A glutamine sat in the middle of the site, on a loop where three of the antibody's heavy-chain loops converged. It belonged to the target, a PIN domain-containing protein from Sphingomonas, and the binder was an antibody Fv whose residues were mutated one at a time. Every structure and binding effect described here was computed, and none was measured.

Target sequence: MNLMLDTNAVLWWFEDNPRLGKARELIKSNTGGVAVSVVSLWECVIKSKTGKLQVAIERLERELADQGFERLSITRQHLARLEALVPMHRDPFDLMIIAQAQVEGYTIVTSDARFGDYPVPVIRCG

Starting antibody: VH: EVQLVQSGAEVKKPGASVKVSCKASGYTFTDYAMSWVRQAPGQRLEWMGYIFPLNGITKYNEKFTGRVTITRDTSASTAYMELSSLRSEDTAVYYCARARIGIVSSETEPFDYWGQGTLVTVSS VL: DIQMTQSPSSLSASVGDRVTITCRASQDVESLVNWYQQKPGKAPKLLLYYTDRLASGVPSRFSGSGSGTDYTLTISSLQPEDFATYFCQQSYDLPLTFGGGTKVEIK

Here is the predicted structure of the unmutated complex.
């Protein structure tokens, strides 16, 4: 199973946060790929600027690489999918994550129930 | 090894200010949030506020807003806490404490390393 | 502010005893409760974070449990070095708040 962690799932993974729930064992035992979008890294920087989070982005990227997580850039194919996506809510970060998961064939790990409104596989945490 | 070394004990009069330093070593200072926590004699620990050293953002417990200022000097790997308009009930041991996680340090992380504490005595 | 009510305030125990300390939050804190040990004249030491996760270097005789509002620290077999004061602390929301402490003394 190829997994894509949304922003909160990434944070909870590094925090050892119990809100990740059963998804933690799924990520640990996963034989497929685990990916984190550059969009989630961007959201972490935004949260840092508002005082919700401190992040050293170079260290975060290094830790993701050390754990074997793919850091997924935005491609033209992702933008094309995003353009065709019918938005069910107004979160541009969520919409890009959904588009990327559809293009790349990922299952999204998220706490946000609104992801279930889209034609993409979801594993709920939180 | 991670160490947090605080400045020495201080005796102050009511109405004065105190500034306590906390010098960090053994880790990348800017990667970890730093909080200040105090403990009056026989009382529970009381969180005062934090600083994110990377960007200097602070938040304070409302109980101390207007009297506490937390700063840092990244070139010296040192955090500071200044408490103004001191009263006798501010007599306490003041600790700096480092957030447990340094990769992505949320504002609510528990504290894995603590300074040795600085006794501040406020007496008339 | 989330209030953390700790009990008992003190207890006397012998080496080898099983010790249980409780902490109640004024609201659901979603298992985001931490425990510290403090010896006289020393800074607190993190024992457990997020209810049941052992901090680095902490012996396995320390364990934690709980959910919702009710949380427990257990020392399975008390050792001489465990005579100290223990504090719970919630990590759910700011301001971070601590329990009143439990002093564990030699019987």
């Amino acid at each position: 199973m190829n997994l894509m962690l949304d922003t909160n799932a990434v944070l909870w993974w590094f925090e050892d946060n119990p809100r990740l729930g059963k998804a933690r064992e799924l990520i640990k035992s996963n034989t497929g790929g685990v990916a984190v979008s550059v969009v989630s890294l961007w959201e972490c920087v935004i949260k840092s600027k508002t005082g919700k989070l401190q992040v050293a982005i170079e260290r975060l990227e290094r830790e993701l690489a050390d754990q074997g997580f793919e850091r997924l850039s935005i491609t033209r194919q992702h933008l094309a999918r995003l353009e065709a996506l019918v938005p069910m809510h107004r979160d541009p970060f969520d919409l890009m994550i959904i588009a990327q998961a559809q293009v790349e064939g990922y299952t999204i790990v998220t706490s946000d129930a609104r992801f279930g409104d889209y034609p993409v596989p979801v594993i709920r945490c939180g | 090894e991670v160490q947090l070394v605080q400045s020495g004990a201080e005796v102050k009069k009511p109405g004065a200010s105190v500034k306590v330093s906390c010098k960090a070593s053994g880790y990348t200072f800017t990667d970890y949030a730093m909080s200040w926590v105090r403990q009056a004699p026989g009382q529970r620990l009381e969180w005062m506020g934090y600083i994110f050293p990377l960007n200097g953002i602070t938040k304070y417990n409302e109980k101390f807003t207007g009297r506490v200022t937390i700063t840092r000097d990244t070139s010296a790997s040192t955090a500071y806490m200044e408490l103004s308009s001191l009263r006798s009930e501010d007599t306490a041991v003041y600790y700096c404490a480092r957030a447990r996680i340094g990769i992505v340090s949320s504002e609510t992380e528990p504290f894995d390393y603590w300074g040795q504490g600085t006794l501040v005595t406020v007496s008339s | 502010d989330i209030q953390m009510t700790q009990s008992p305030s003190s207890l006397s125990a012998s080496v080898g005893d099983r010790v249980t300390i409780t902490c109640r939050a004024s609201q659901d804190v979603e298992s985001l409760v931490n425990w510290y040990q403090q010896k006289p004249g020393k800074a607190p030491k993190l024992l457990l974070y997020y209810t049941d996760r052992l901090a680095s270097g902490v012996p396995s005789r320390f364990s934690g449990s709980g959910s919702g509002t009710d949380y427990t620290l257990t020392i399975s077999s008390l050792q001489p070095e465990d005579f100290a004061t223990y504090f719970c602390q919630q990590s759910y929301d700011l301001p971070l708040t601590f329990g009143g402490g439990t002093k564990v003394e030699i019987k």

Binder residues are marked VH or VL and numbered sequentially along each chain. In the starting model, VH covered the target loop around that glutamine, Gln54, and reached the helix carrying Arg59, while VL lay against the target's Glu15 to Arg19. Each variant was made from, and compared with, the best design so far, called the template.

## VH Pro53 to Arg

Mutating VH proline 53 to arginine greatly weakened predicted binding. The proline, in CDR-H2, had only grazed the target's Gln54, yet with arginine the antibody could no longer be placed reliably on the target. So light a contact does not explain the loss. Proline restricts the backbone, and it may have held its neighbors in position.

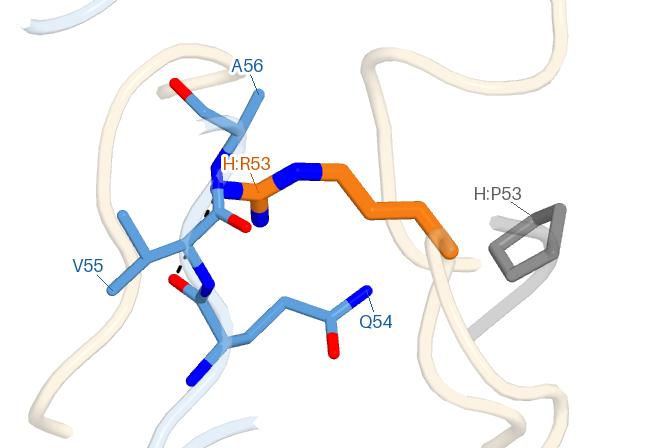
VH proline 53 (gray) to arginine (orange), with the target's Gln54, Val55 and Ala56 in blue. Each close-up shows one of several predicted models, with close polar atoms joined by dashes; only those that persist from model to model count as bonds in the text.

## VH Tyr32 to Arg

When VH tyrosine 32 was changed to arginine, the computed verdict was essentially no change. The tyrosine had brushed the target's Gln54, and the arginine put a positive charge near the target's Arg59. Like charges repel, but these flexible side chains may have had room to accommodate each other. The template kept its tyrosine.

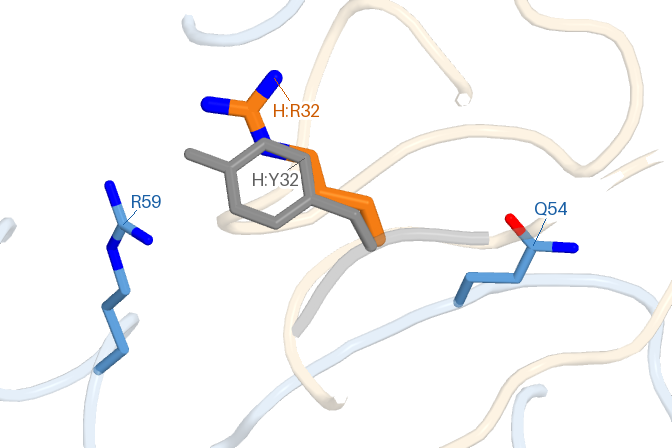
VH tyrosine 32 to arginine, beside the target's Gln54 and Arg59.

## VH Asn55 to Ser

In this antibody, VH asparagine 55 to serine hardly altered predicted binding. The asparagine had made two hydrogen bonds to the target's Ser48, one of them to its backbone, while the shorter serine made no lasting contact. Those bonds apparently added little, perhaps because water could replace them. The mutation was not kept.

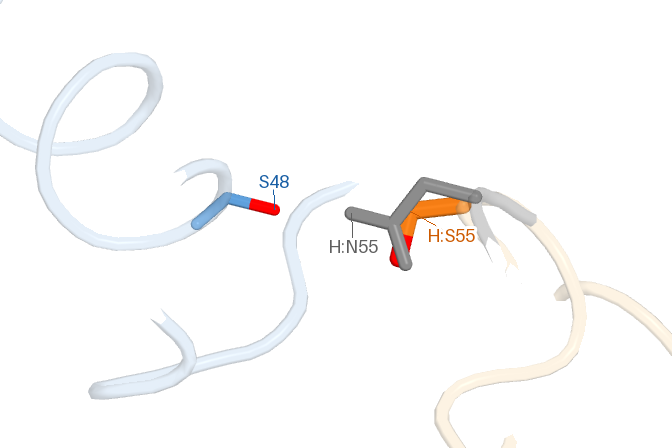
VH asparagine 55 to serine, with the target's Ser48.

## VL Arg53 to Thr

According to the calculations, VL arginine 53 to threonine appeared to compromise binding. The arginine had formed a salt bridge with the target's Asp16, hydrogen-bonded to its backbone, and rested against both it and Pro18. Threonine, short and uncharged, kept none of this. The grip on Asp16 was probably worth more than any repulsion between the arginine and the target's nearby Arg24.

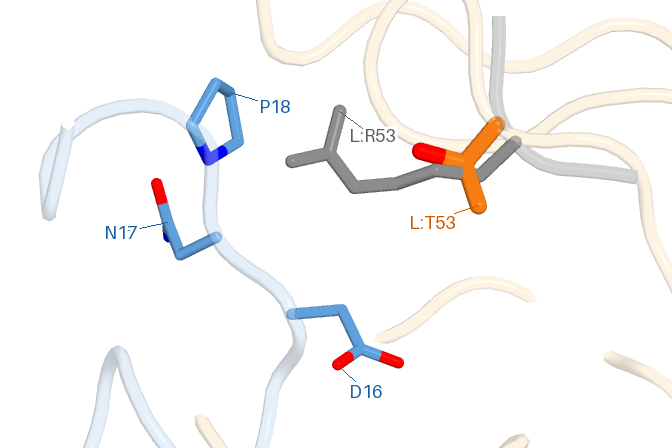
VL arginine 53 to threonine, facing the target's Asp16, Asn17 and Pro18.

## VH Ser106 to Ile

Next came VH serine 106 to isoleucine, which hurt modelled binding. This CDR-H3 serine had lightly touched the target's Glu15, Lys52 and Leu53. Isoleucine pressed against Glu15 and Leu53, and placing a greasy, branched group against a charged one may have been costly. VH Asn55 also lost a hydrogen bond to the target's Ser48, although that bond had already looked dispensable.

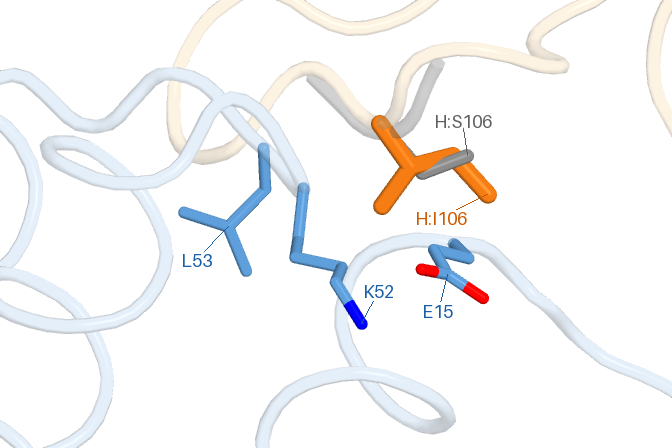
VH serine 106 to isoleucine, among the target's Glu15, Lys52 and Leu53.

## VH Pro53 to Leu

As for VH proline 53 to leucine, it sharply lowered predicted affinity. In place of the proline's glancing contact with the target's Gln54, there was no dependable binding arrangement at all. A charged and a hydrophobic replacement had now fared alike, which suggested that the loop needed proline's rigidity or its compact size.

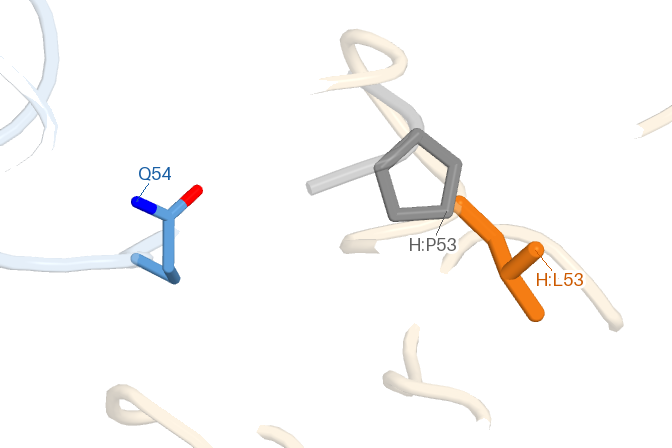
VH proline 53 to leucine, near the target's Gln54.

## VL Tyr49 to Val

Mutating VL tyrosine 49 to valine left predicted binding about where it was. This framework tyrosine had donated a hydrogen bond to the target's Asp16, whereas valine made no stable contact. Elsewhere, VH Ala33 settled against the target's Gln54 and VH Glu109 against its Glu15. Either these contacts compensated or the bond mattered little, and the template stayed unchanged.

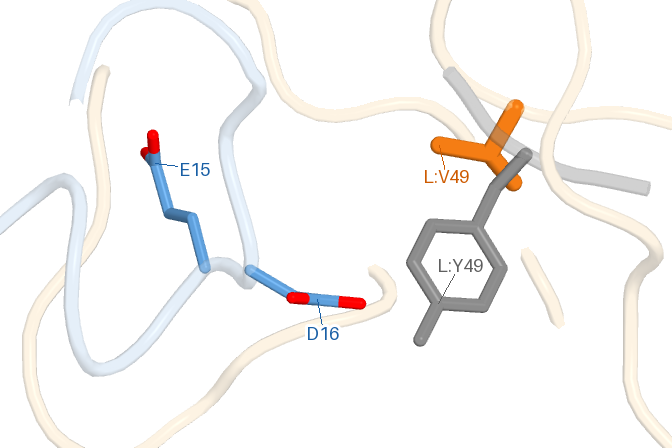
VL tyrosine 49 to valine, with the target's Glu15 and Asp16.

## VL Ser31 to Trp

With VL serine 31 changed to tryptophan, the prediction was for much the same binding. Serine had skimmed the target's Pro18, and tryptophan lay against it. Aromatic rings often pair well with proline, but the added contact brought no clear benefit here, and the serine stayed.

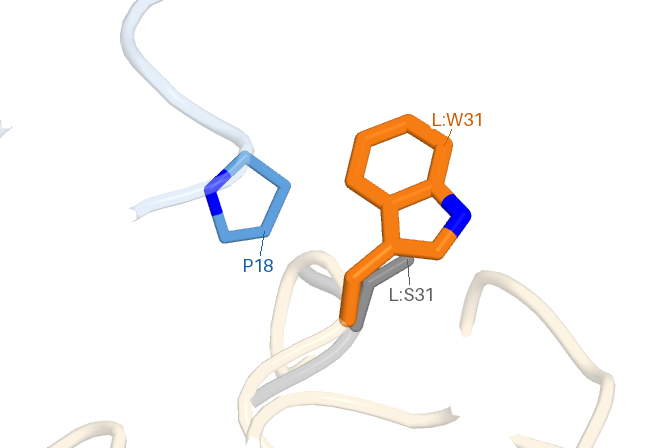
VL serine 31 to tryptophan, next to the target's Pro18.

## VL Leu32 to Tyr

One position along, VL leucine 32 to tyrosine reduced computed binding. Leucine had rested on the target's Pro18. Tyrosine instead hydrogen-bonded to the target's Asn17 and Arg19 and leaned on the latter. Meanwhile, VL Arg53 lost its salt bridge to the target's Asp16 and its hydrogen bond to that residue's backbone. This plausibly outweighed the gains, in line with the cost of replacing the arginine outright.

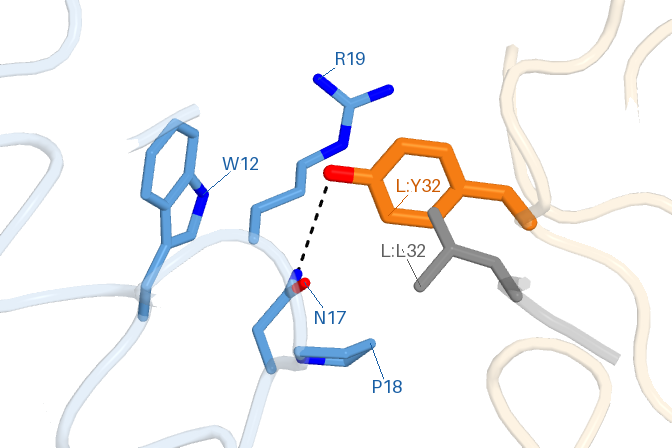
VL leucine 32 to tyrosine, with the target's Trp12, Asn17, Pro18 and Arg19.

## VH Phe52 to Gln

In the models, VH phenylalanine 52 to glutamine appeared to damage binding severely. The ring had lain across the target's Gly51, Leu53 and Gln54, and without it no convincing complex emerged. A flexible, polar side chain probably could not stand in for the broad, flat surface that phenylalanine offered this loop.

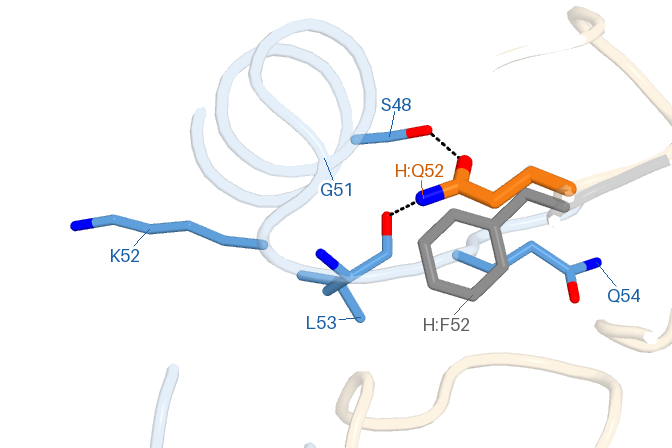
VH phenylalanine 52 to glutamine, with the target's Ser48 and the stretch from Gly51 to Gln54.

## VH Glu107 to Ala

Then came VH glutamate 107 to alanine, which made little difference to predicted binding. Glutamate had only just reached the target's Gly51 and Lys52. Alanine formed a backbone-to-backbone hydrogen bond with Lys52, and VH Glu109 came against the target's Glu15, but VH Val104 lost its packing with the target's Leu53. The changes may have cancelled out, and the mutation was not adopted.

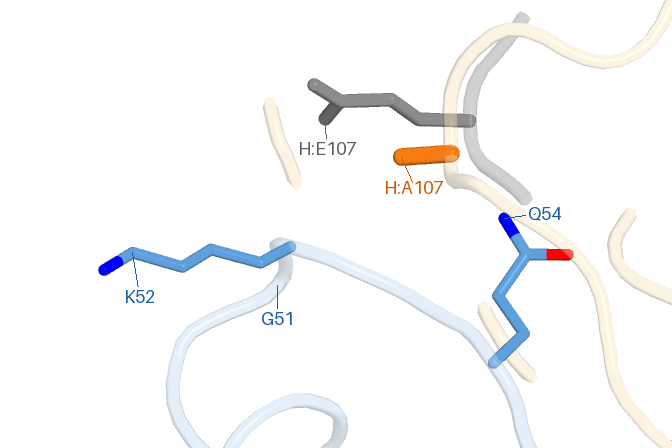
VH glutamate 107 to alanine, beside the target's Gly51, Lys52 and Gln54.

## VL Tyr92 to Lys

For VL tyrosine 92 to lysine, expected affinity stayed roughly level. Both side chains made only marginal contact with the target's Arg19, so this CDR-L3 position was probably too peripheral for the new charge to matter. The starting design remained the template.

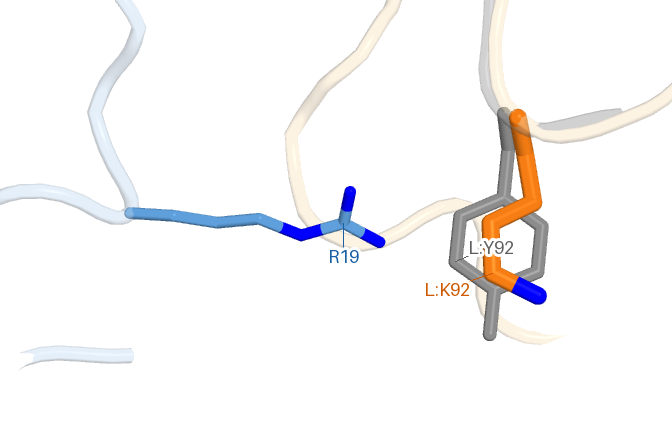
VL tyrosine 92 to lysine, near the target's Arg19.

## VH Asp31 to Glu

Mutating VH aspartate 31 to glutamate strengthened predicted binding. Aspartate had already packed against the target's Arg59 and formed a salt bridge with it. Glutamate kept both interactions and also reached the target's Ala56, so its extra methylene seemed to improve the fit while preserving the charge. VH Glu109 gained contact with the target's Glu15 too, but that had also happened in neutral variants. This variant became the template.

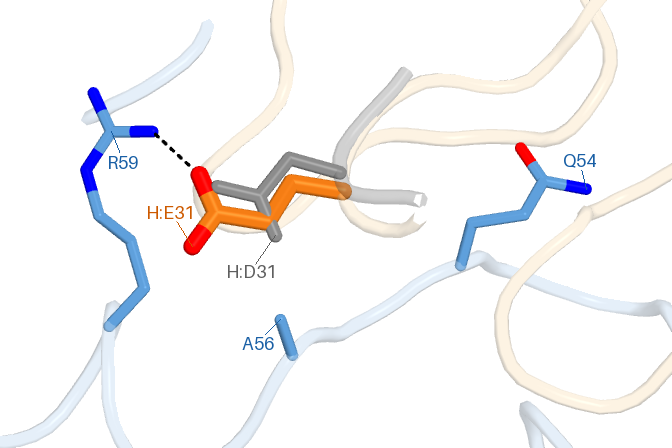
VH aspartate 31 to glutamate, with the target's Gln54, Ala56 and Arg59.

## VH Glu107 to Asp

When VH glutamate 107 to aspartate was introduced into the new template, the computed verdict was no real change. Faint contacts with the target's Gly51, Lys52 and Gln54 gave way to a hydrogen bond from the aspartate's backbone to Gln54. VH Tyr32 also gained a hydrogen bond to the target's Arg59, and VH Lys59 one to the backbone of its Gly51. The contacts did not explain why these additions failed to help, and glutamate was retained.

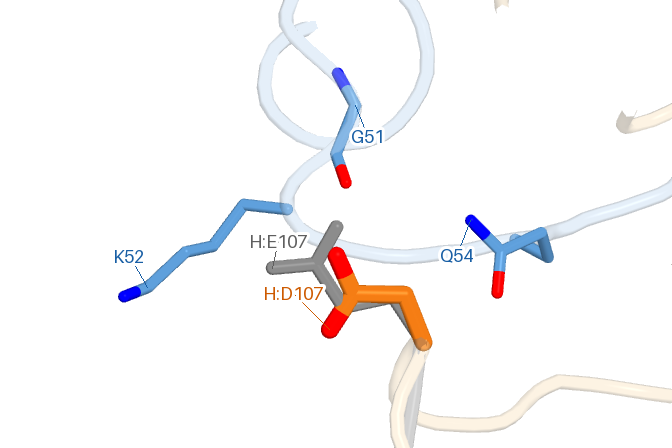
VH glutamate 107 to aspartate, alongside the target's Gly51, Lys52 and Gln54.

## VH Ile101 to Ser

By the calculations, VH isoleucine 101 to serine appeared to boost binding, and the mutation was kept. Isoleucine had grazed the target's Phe14 and Glu15, and serine grazed only Glu15, so the larger changes lay elsewhere. VH Ile103 now packed against the target's Leu11, while VH Val104 left the target's Leu11 and Phe14 and made a backbone-to-backbone hydrogen bond with its Gln54. VH Tyr32 gained a hydrogen bond to the target's Arg59, as in the preceding neutral variant, and VH Tyr50 lost one to the backbone of the target's Gly51. The smaller residue may have let CDR-H3 settle into a better fit.

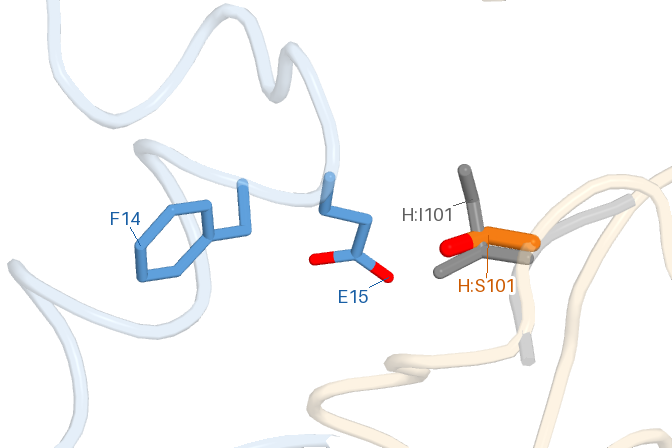
VH isoleucine 101 to serine, near the target's Phe14 and Glu15.

## The resulting antibody

The best design carried two mutations, VH aspartate 31 to glutamate and VH isoleucine 101 to serine. It was predicted to bind far better than the starting antibody, and its interface was modelled with confidence.

Final antibody: VH: EVQLVQSGAEVKKPGASVKVSCKASGYTFTEYAMSWVRQAPGQRLEWMGYIFPLNGITKYNEKFTGRVTITRDTSASTAYMELSSLRSEDTAVYYCARARSGIVSSETEPFDYWGQGTLVTVSS VL: DIQMTQSPSSLSASVGDRVTITCRASQDVESLVNWYQQKPGKAPKLLLYYTDRLASGVPSRFSGSGSGTDYTLTISSLQPEDFATYFCQQSYDLPLTFGGGTKVEIK

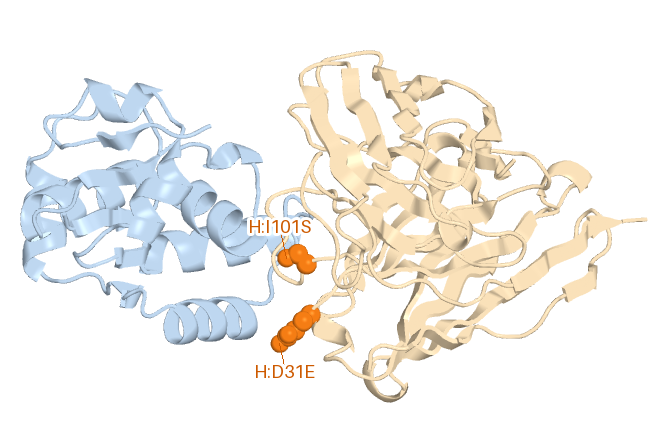
The whole final complex, with the target in pale blue, the antibody in pale orange, and the mutated VH Glu31 and VH Ser101 side chains as orange spheres.

## What this target wanted

At the target's Arg59 helix, the predictions favored an acidic side chain with reach. In the final model, VH Glu31 formed salt bridges with both Arg59 and Arg62, while hydrophobic VH Ile103 nestled among the target's Leu11, Phe14, Arg59, Leu60 and Glu63. Around the target's Gln54, they favored an aromatic ring at VH 52, proline at VH 53, and a CDR-H3 able to offer backbone hydrogen bonds, as VH Val104 and VH Ser106 did. Small, polar serine was preferred over isoleucine at both VH 101 and VH 106.

On the VL side, the predictions favored arginine at position 53 to pair with the target's Asp16, and leucine at position 32 against its Pro18. VL Tyr50 covered the target's Glu15 to Pro18 and VL Glu30 paired with its Arg19, though neither was tested by mutation.

The changes to avoid, by these predictions, were replacing VH Pro53 with a larger residue, removing the VH Phe52 ring, adding greasy bulk at VH 106, and disturbing the salt bridge to the target's Asp16, whether directly or from a neighboring loop. The substitutions tried at VH 32, 55 and 107 and at VL 31, 49 and 92 were tolerated but gave no clear predicted gain, even when they added contacts.